# Nanobody substitutions against a bacterial plasmid stabilization protein

The target is a bacterial plasmid stabilization protein: MLYKIVLTRVAEKEYGYLFKHNRPIFERVKKALHSIALDPYQGKPLKLKLKGKWSYRVGMYRIIYSIDNNILTVFILDIGHRREVYR

The starting nanobody, numbered sequentially along its chain: QVQLQESGGGLVQAGGSLRLSCTYSGQTSSLAIFGWFRQAPGKERETVATIDLDDGKIQYADAVKGRFTISRDNAKDTVYLEMNSLKPEDTAVYYCASLSTYGPVRFDANWGQGTQVTVSS

Structure prediction before any mutation:
Amino acid sequence: MLYKIVLTRVAEKEYGYLFKHNRPIFERVKKALHSIALDPYQGKPLKLKLKGKWSYRVGMYRIIYSIDNNILTVFILDIGHRREVYR
Amino acid sequence: QVQLQESGGGLVQAGGSLRLSCTYSGQTSSLAIFGWFRQAPGKERETVATIDLDDGKIQYADAVKGRFTISRDNAKDTVYLEMNSLKPEDTAVYYCASLSTYGPVRFDANWGQGTQVTVSS
Repeated sequence: MLYKIVLTRVAEKEYGYLFKHNRPIFERVKKALHSIALDPYQGKPLKLKLKGKWSYRVGMYRIIYSIDNNILTVFILDIGHRREVYR
Repeated sequence: QVQLQESGGGLVQAGGSLRLSCTYSGQTSSLAIFGWFRQAPGKERETVATIDLDDGKIQYADAVKGRFTISRDNAKDTVYLEMNSLKPEDTAVYYCASLSTYGPVRFDANWGQGTQVTVSS
């Protein structure tokens, strides 16, 4: 199924920042948004306080989103750098 | 807004071939993906083949690999699905769809109305 993508204000800000300041990562995130639109269930389902939301990894970044099957829409909630894992 | 119109469906014997066409019009400068999808009676709509217009990457469902070919003719504003070695299980309504960007915050899905393909044994 092909889903509509809607960026929230938080995600739009991060997406715009990448466009202006890190075009290689921006292009990878854009391609990831295309992949999510084609199959949002390929991501990782989240749990605990983020239950019902999904994550899609793009290098050191992640895309956090929710899926609304009633309106065939994916809401992109956040695009953020993964927290450093103690390196 | 993008408008999509499929054509080329019909009745064909098993082992036969068809070529589907999808013409697109409207605000086409924002197109990001084209795809062919199909829905058999009583089943969910499934992906058949896609083109990502940013890098030209093509993907096929496993069930159609080696038998179907997606292609695009930019001069004619048309995407094709060449279907060879057709099987009864390929019987479905085939849909053309596109993903288009609208401003910084929205990617819209646009769908054609579908064309029937029936493969008899």

All structures and binding outcomes here come from computation rather than experiment.

## Step 1: T101L, V105P and R106T

The likely effect of T101L, V105P and R106T together is that binding gets much weaker. In the starting design, which is the first baseline, CDR3 residue Val105 forms a backbone hydrogen bond with target Leu7 and rests against target Glu12. Binder Arg106 lies along target Lys4, while binder Thr101 has no lasting contact. The variant cannot be placed reliably, and no single substitution can be blamed.

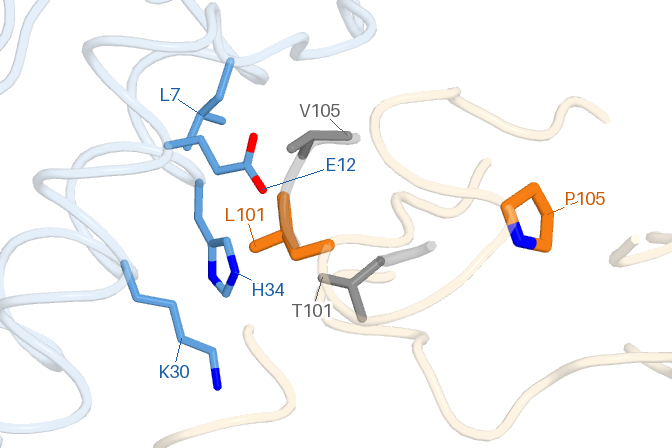
V105P and T101L overlaid on the earlier pose near target Leu7, Glu12, Lys30 and His34, with old side chains gray, new ones orange and target residues blue. Throughout, dashed lines are the polar contacts of just the one model drawn; the description keeps to bonds found in a majority of the models.

## Step 2: R106S

R106S appears detrimental to predicted binding. Serine only grazes target Ile5, the pose shifts, and binder Val105 loses its backbone bond to target Leu7. Although arginine brings a positive charge close to target Lys4, its long side chain may help hold CDR3 against this strand.

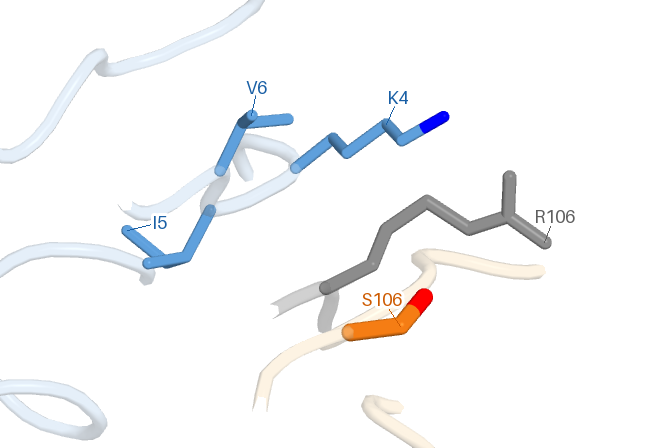
R106S beside target Lys4, Ile5 and Val6.

## Step 3: T101L and R106T

Against the target, T101L with R106T makes for a worse predicted binder. Leucine, like the threonine it replaces, finds no stable partner. Binder Thr106 still touches target Lys4, which gains a salt bridge to binder Asp108. These contacts do not explain the decline.

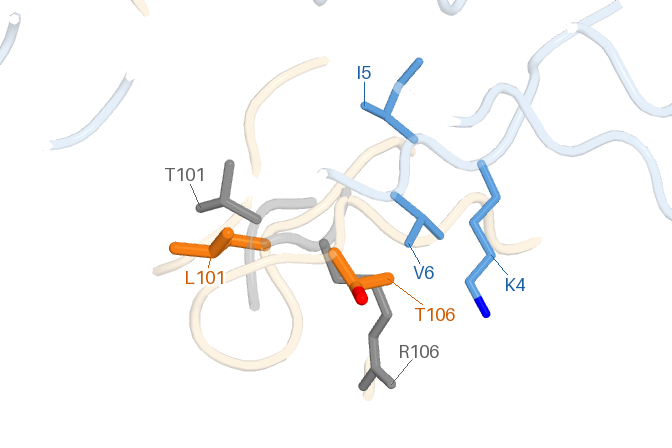
R106T and T101L, with target Lys4, Ile5 and Val6.

## Step 4: K57I and D108N

The likely effect of K57I with D108N is that binding stays about the same. Before and after, CDR2 position 57 only brushes target Lys31 and CDR3 position 108 only brushes target Lys4. Such marginal contact may explain why removing both charges matters little.

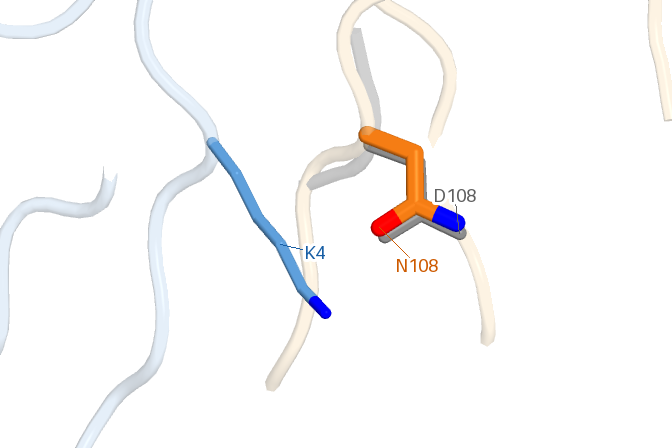
D108N beside target Lys4.

## Step 5: I33A and F107L

I33A with F107L appears highly detrimental to predicted binding. In the baseline, CDR1 residue Ile33 sits against target His34 and Leu38. CDR3 residue Phe107 nestles among target Ile5, Leu7, Leu33 and His34, and pairs its backbone with Ile5. Shrinking both side chains plausibly leaves this largely hydrophobic surface underfilled, and no dependable pose emerges.

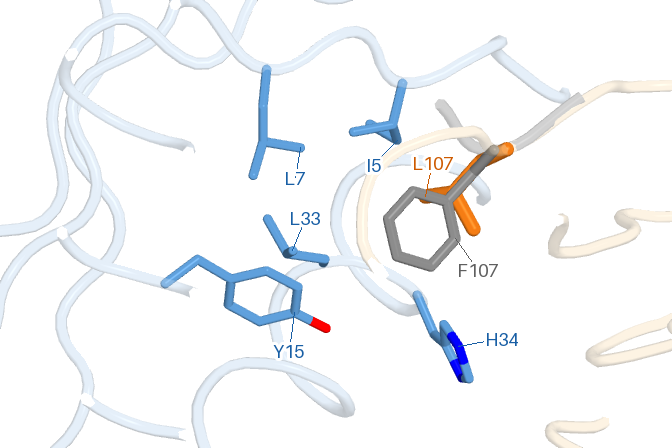
F107L among target Ile5, Leu7, Tyr15, Leu33 and His34.

## Step 6: T50F, D52N and K57Q

Together, the CDR2 substitutions T50F, D52N and K57Q make for a worse predicted binder. Phenylalanine makes fuller contact with target Leu38 than threonine does, and glutamine remains peripheral to target Lys31. Binder Asp52 hydrogen bonds to target His34, whereas asparagine merely skims His34 and Lys31. The lost bond may outweigh the added packing, though its effect is not isolated.

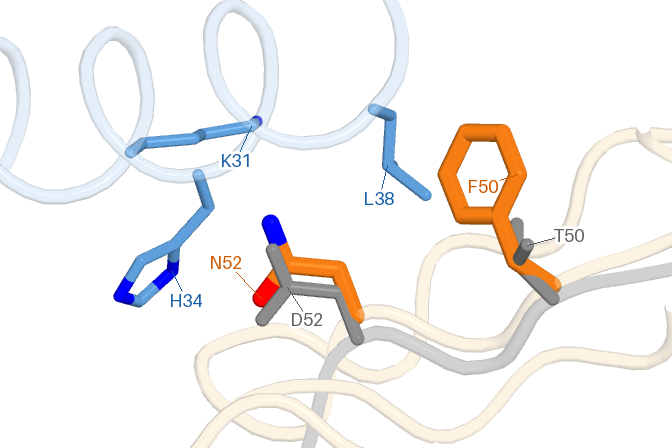
D52N and T50F near target Lys31, His34 and Leu38.

## Step 7: R106T

The likely effect of R106T alone is that binding gets weaker. As in step 3, threonine keeps contact with target Lys4, and binder Asp108 gains a salt bridge to that lysine. Both short replacements for arginine fare worse, suggesting that its length matters more than the nearby like charge.

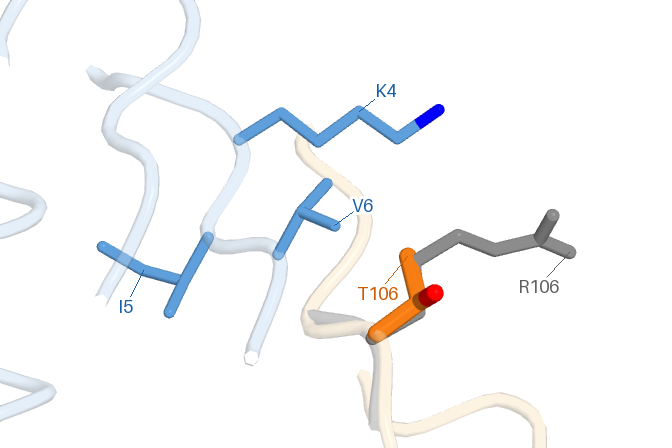
R106T beside target Lys4, Ile5 and Val6.

## Step 8: P104T

P104T appears strongly detrimental in the predictions, leaving no reliable pose. Binder Pro104 has only glancing contact with target Leu7, Glu12 and Tyr15, too little to explain the result. Its ring may instead restrain CDR3 just ahead of the residues that pair with the target strand.

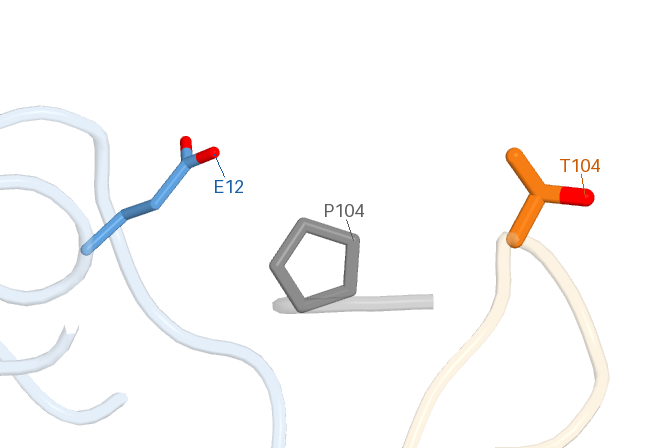
P104T overlaid on the earlier pose near target Glu12.

## Step 9: D54S

Against the target, D54S makes for a much worse predicted binder, with no clear placement. CDR2 residue Asp54 forms a salt bridge with target Lys30 while lying near the like-charged target Glu27. Short, neutral serine can make no such bridge, so the attraction probably counts for more than the repulsion.

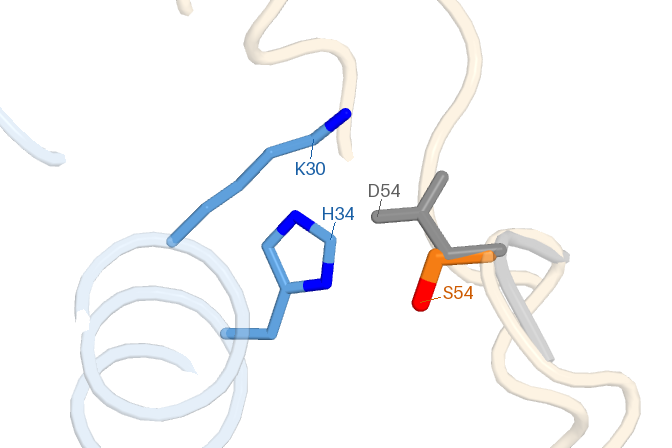
D54S overlaid on the earlier pose near target Lys30 and His34.

## Step 10: L99V

The likely effect of L99V is that binding gets far weaker. CDR3 residue Leu99 reaches target Leu2, His34 and Ala37, linking the N-terminus to a helix. Valine is also hydrophobic, but it is shorter and branches closer to the backbone. It may not span that gap, and the pose becomes uncertain.

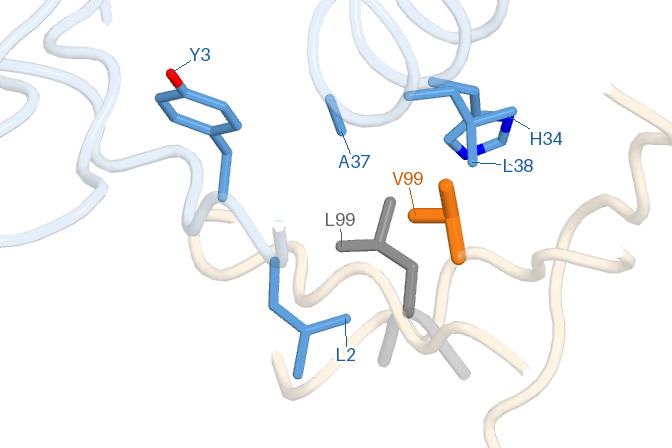
L99V near target Leu2, Tyr3, His34, Ala37 and Leu38.

## Step 11: F107D

F107D appears severely detrimental to predicted binding, and no convincing complex forms. It replaces the binder's aromatic ring, normally against target Ile5, Leu7, Leu33 and His34, with a small charged group. Aspartate would fill little of this site and be costly to remove from water.

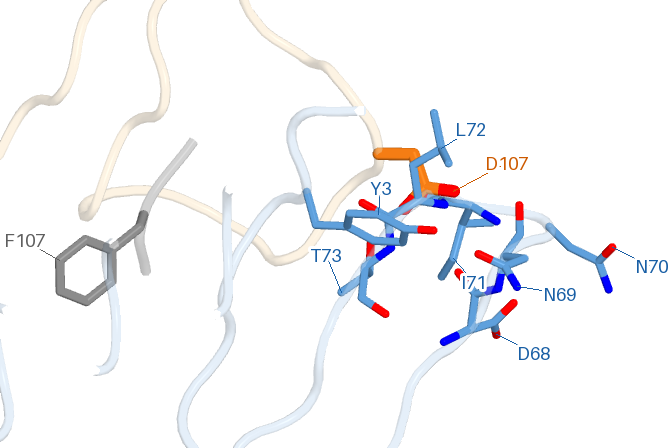
F107D overlaid on the earlier pose, with target Tyr3 and Asp68 through Thr73.

## Step 12: P104L, F107H and D108T

Combined, P104L, F107H and D108T make for a far worse predicted binder, without a trustworthy pose. CDR3 loses its rigid proline, gets a smaller, more polar ring at the site by target Ile5 and Leu7, and loses the aspartate near target Lys4. Any of these could contribute.

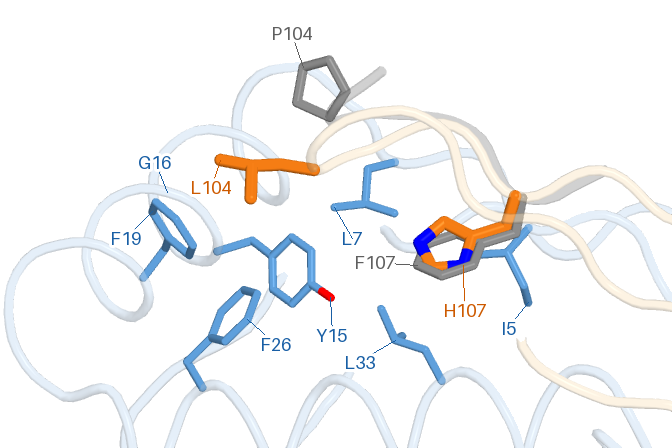
F107H and P104L near target Ile5, Leu7, Tyr15, Phe19, Phe26 and Leu33.

## Step 13: D108G

The likely effect of D108G is that binding gets much weaker, with the pose unresolved. Binder Asp108 scarcely meets target Lys4, and asparagine is tolerated in step 4, so lost charge is an unlikely explanation. Glycine may make the backbone too flexible beside binder Phe107.

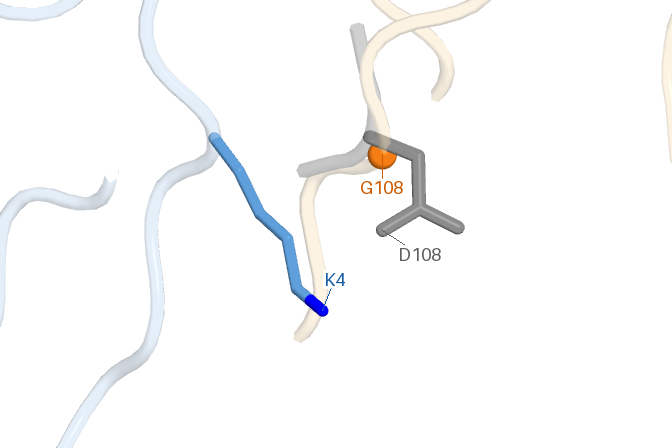
D108G beside target Lys4.

## Step 14: F107L

F107L alone appears very detrimental to predicted binding, again giving no dependable pose. The failure in step 5 therefore does not require I33A. Leucine keeps the hydrophobic character, so the site around target Ile5, Leu7 and Leu33 seems to need phenylalanine's size and flat shape too.

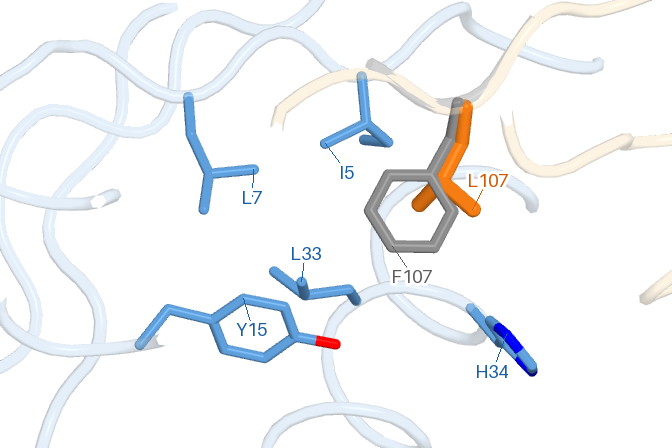
F107L among target Ile5, Leu7, Tyr15, Leu33 and His34.

## Step 15: K57W and A109P

Against the target, K57W with A109P makes for a better predicted binder and becomes the baseline. In CDR3, Ala109 touches only target Leu2, while proline extends the contact to target Tyr3 and Lys4 and may stiffen the loop. Tryptophan, like lysine, only grazes target Lys31, though binder Asp52 now presses against that residue. Proline offers the more visible explanation, but neither substitution is tested alone.

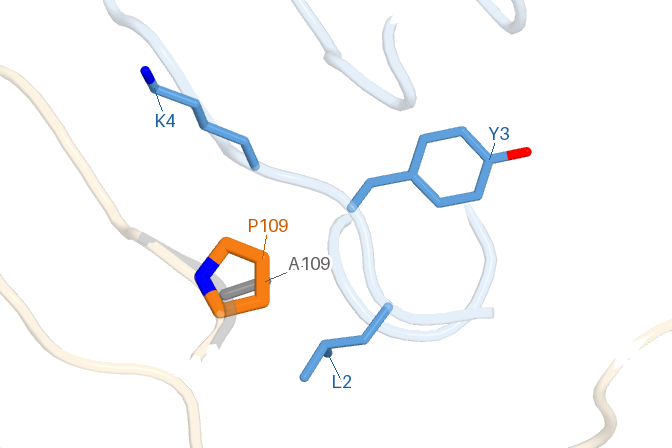
A109P beside target Leu2, Tyr3 and Lys4.

## Step 16: A32T, I33L and T101L

The likely effect of A32T, I33L and T101L together is that binding gets much stronger, and all three enter the baseline. In CDR1, threonine's hydroxyl allows a hydrogen bond to target His34, which alanine only touches. Binder Leu33 keeps isoleucine's contacts with target His34 and Leu38.

Binder Leu101 now lies against target Lys30, Leu33 and His34, and its backbone hydrogen bonds to target Tyr15. Binder Tyr102 reaches target Phe19 and Phe26, and framework Phe37 meets target Leu38. Meanwhile, binder Leu99 releases target Leu2 and Ala37, and binder Asp52 loses its packing against target Lys31. The broader hydrophobic contact plausibly drives the gain. Since Leu101 finds no partner in step 3, its role seems to depend on the surrounding substitutions.

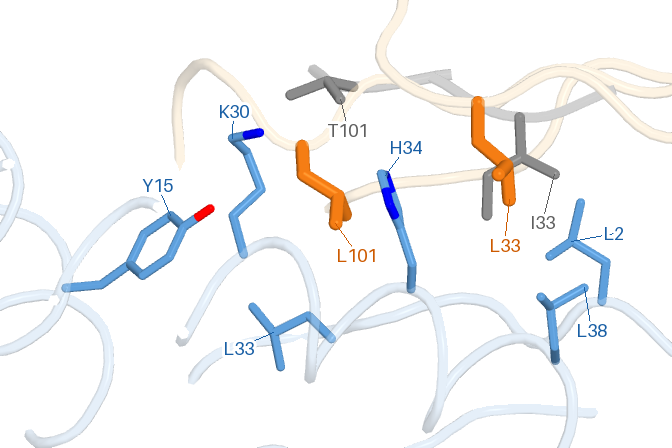
I33L and T101L near target Leu2, Tyr15, Lys30, Leu33, His34 and Leu38.

## Step 17: T32Q and D52N

T32Q with D52N appears highly detrimental to predicted binding. The longer glutamine hydrogen bonds to target Lys30 instead of His34. Asparagine keeps the bond to target His34 but lacks the charge for the salt bridge that binder Asp52 now makes with target Lys31.

Binder Leu99 gains contact with target Leu2 and His34, but binder Tyr102 leaves target Phe19 and Lys30, and binder Phe107 leaves target Tyr15. D52N also features in the weaker variant of step 6, which hints that the charge matters without proving it.

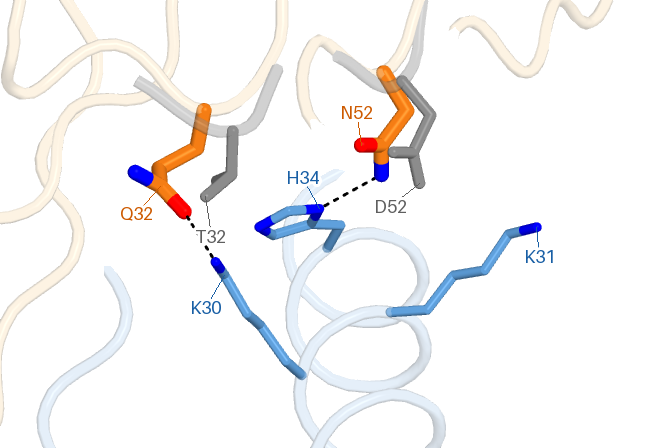
D52N and T32Q near target Lys30, Lys31 and His34.

## Step 18: V105P

Against the target, V105P makes for a better predicted binder and is kept. Proline preserves valine's backbone bond to target Leu7 and its contact with target Glu12, and adds packing against Leu7. Binder Pro104 settles against target Glu12 and Tyr15, and binder Tyr102 hydrogen bonds to target Lys30. Consecutive prolines may fix a well-fitting turn. V105P is also part of the poor variant in step 1, so its benefit may require Arg106 or the substitutions adopted since.

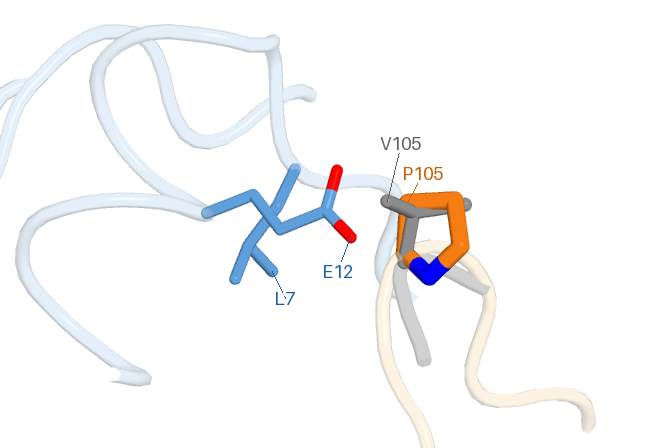
V105P beside target Leu7 and Glu12.

## The final design

The best design carries A32T, I33L, K57W, T101L, V105P and A109P. It has a confidently modelled interface and is predicted to bind far better than the start.

Its sequence is: QVQLQESGGGLVQAGGSLRLSCTYSGQTSSLTLFGWFRQAPGKERETVATIDLDDGWIQYADAVKGRFTISRDNAKDTVYLEMNSLKPEDTAVYYCASLSLYGPPRFDPNWGQGTQVTVSS

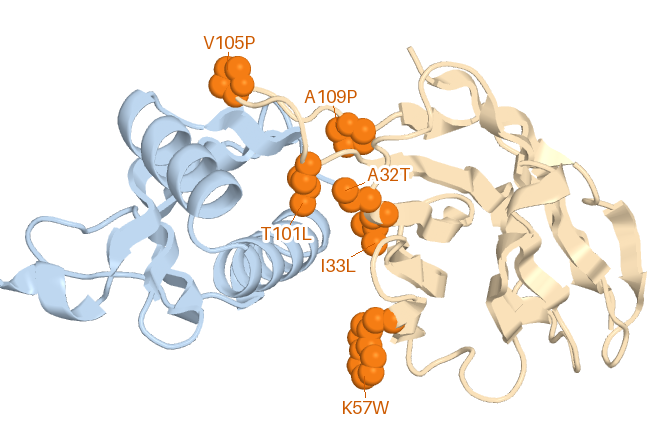
The final complex, with the target pale blue, the binder pale orange and side chains that differ from the start as orange spheres.

## What the target wants from a binder

The predictions favor a firmly shaped CDR3 whose backbone pairs with target Ile5 and Leu7 through binder positions 107 and 105. They prefer phenylalanine at 107, proline at 104 and, in the final context, prolines at 105 and 109. Binder Leu101 and Tyr102 cover the helical surface around target Tyr15, Phe19, Phe26 and Leu33, while framework residues cover target Met1 and Leu2.

The polar face favors binder aspartates at 52, 54 and 55 opposite target Lys30 and Lys31, with a short hydrogen-bonding side chain at 32 for target His34. Binder position 57 seems more permissive.

The predictions argue against shortening binder Leu99 or Arg106, putting a smaller or polar residue at 107, neutralizing Asp54, or placing glycine at 108. Even lightly contacting CDR3 residues deserve care, since they may hold the loop in shape.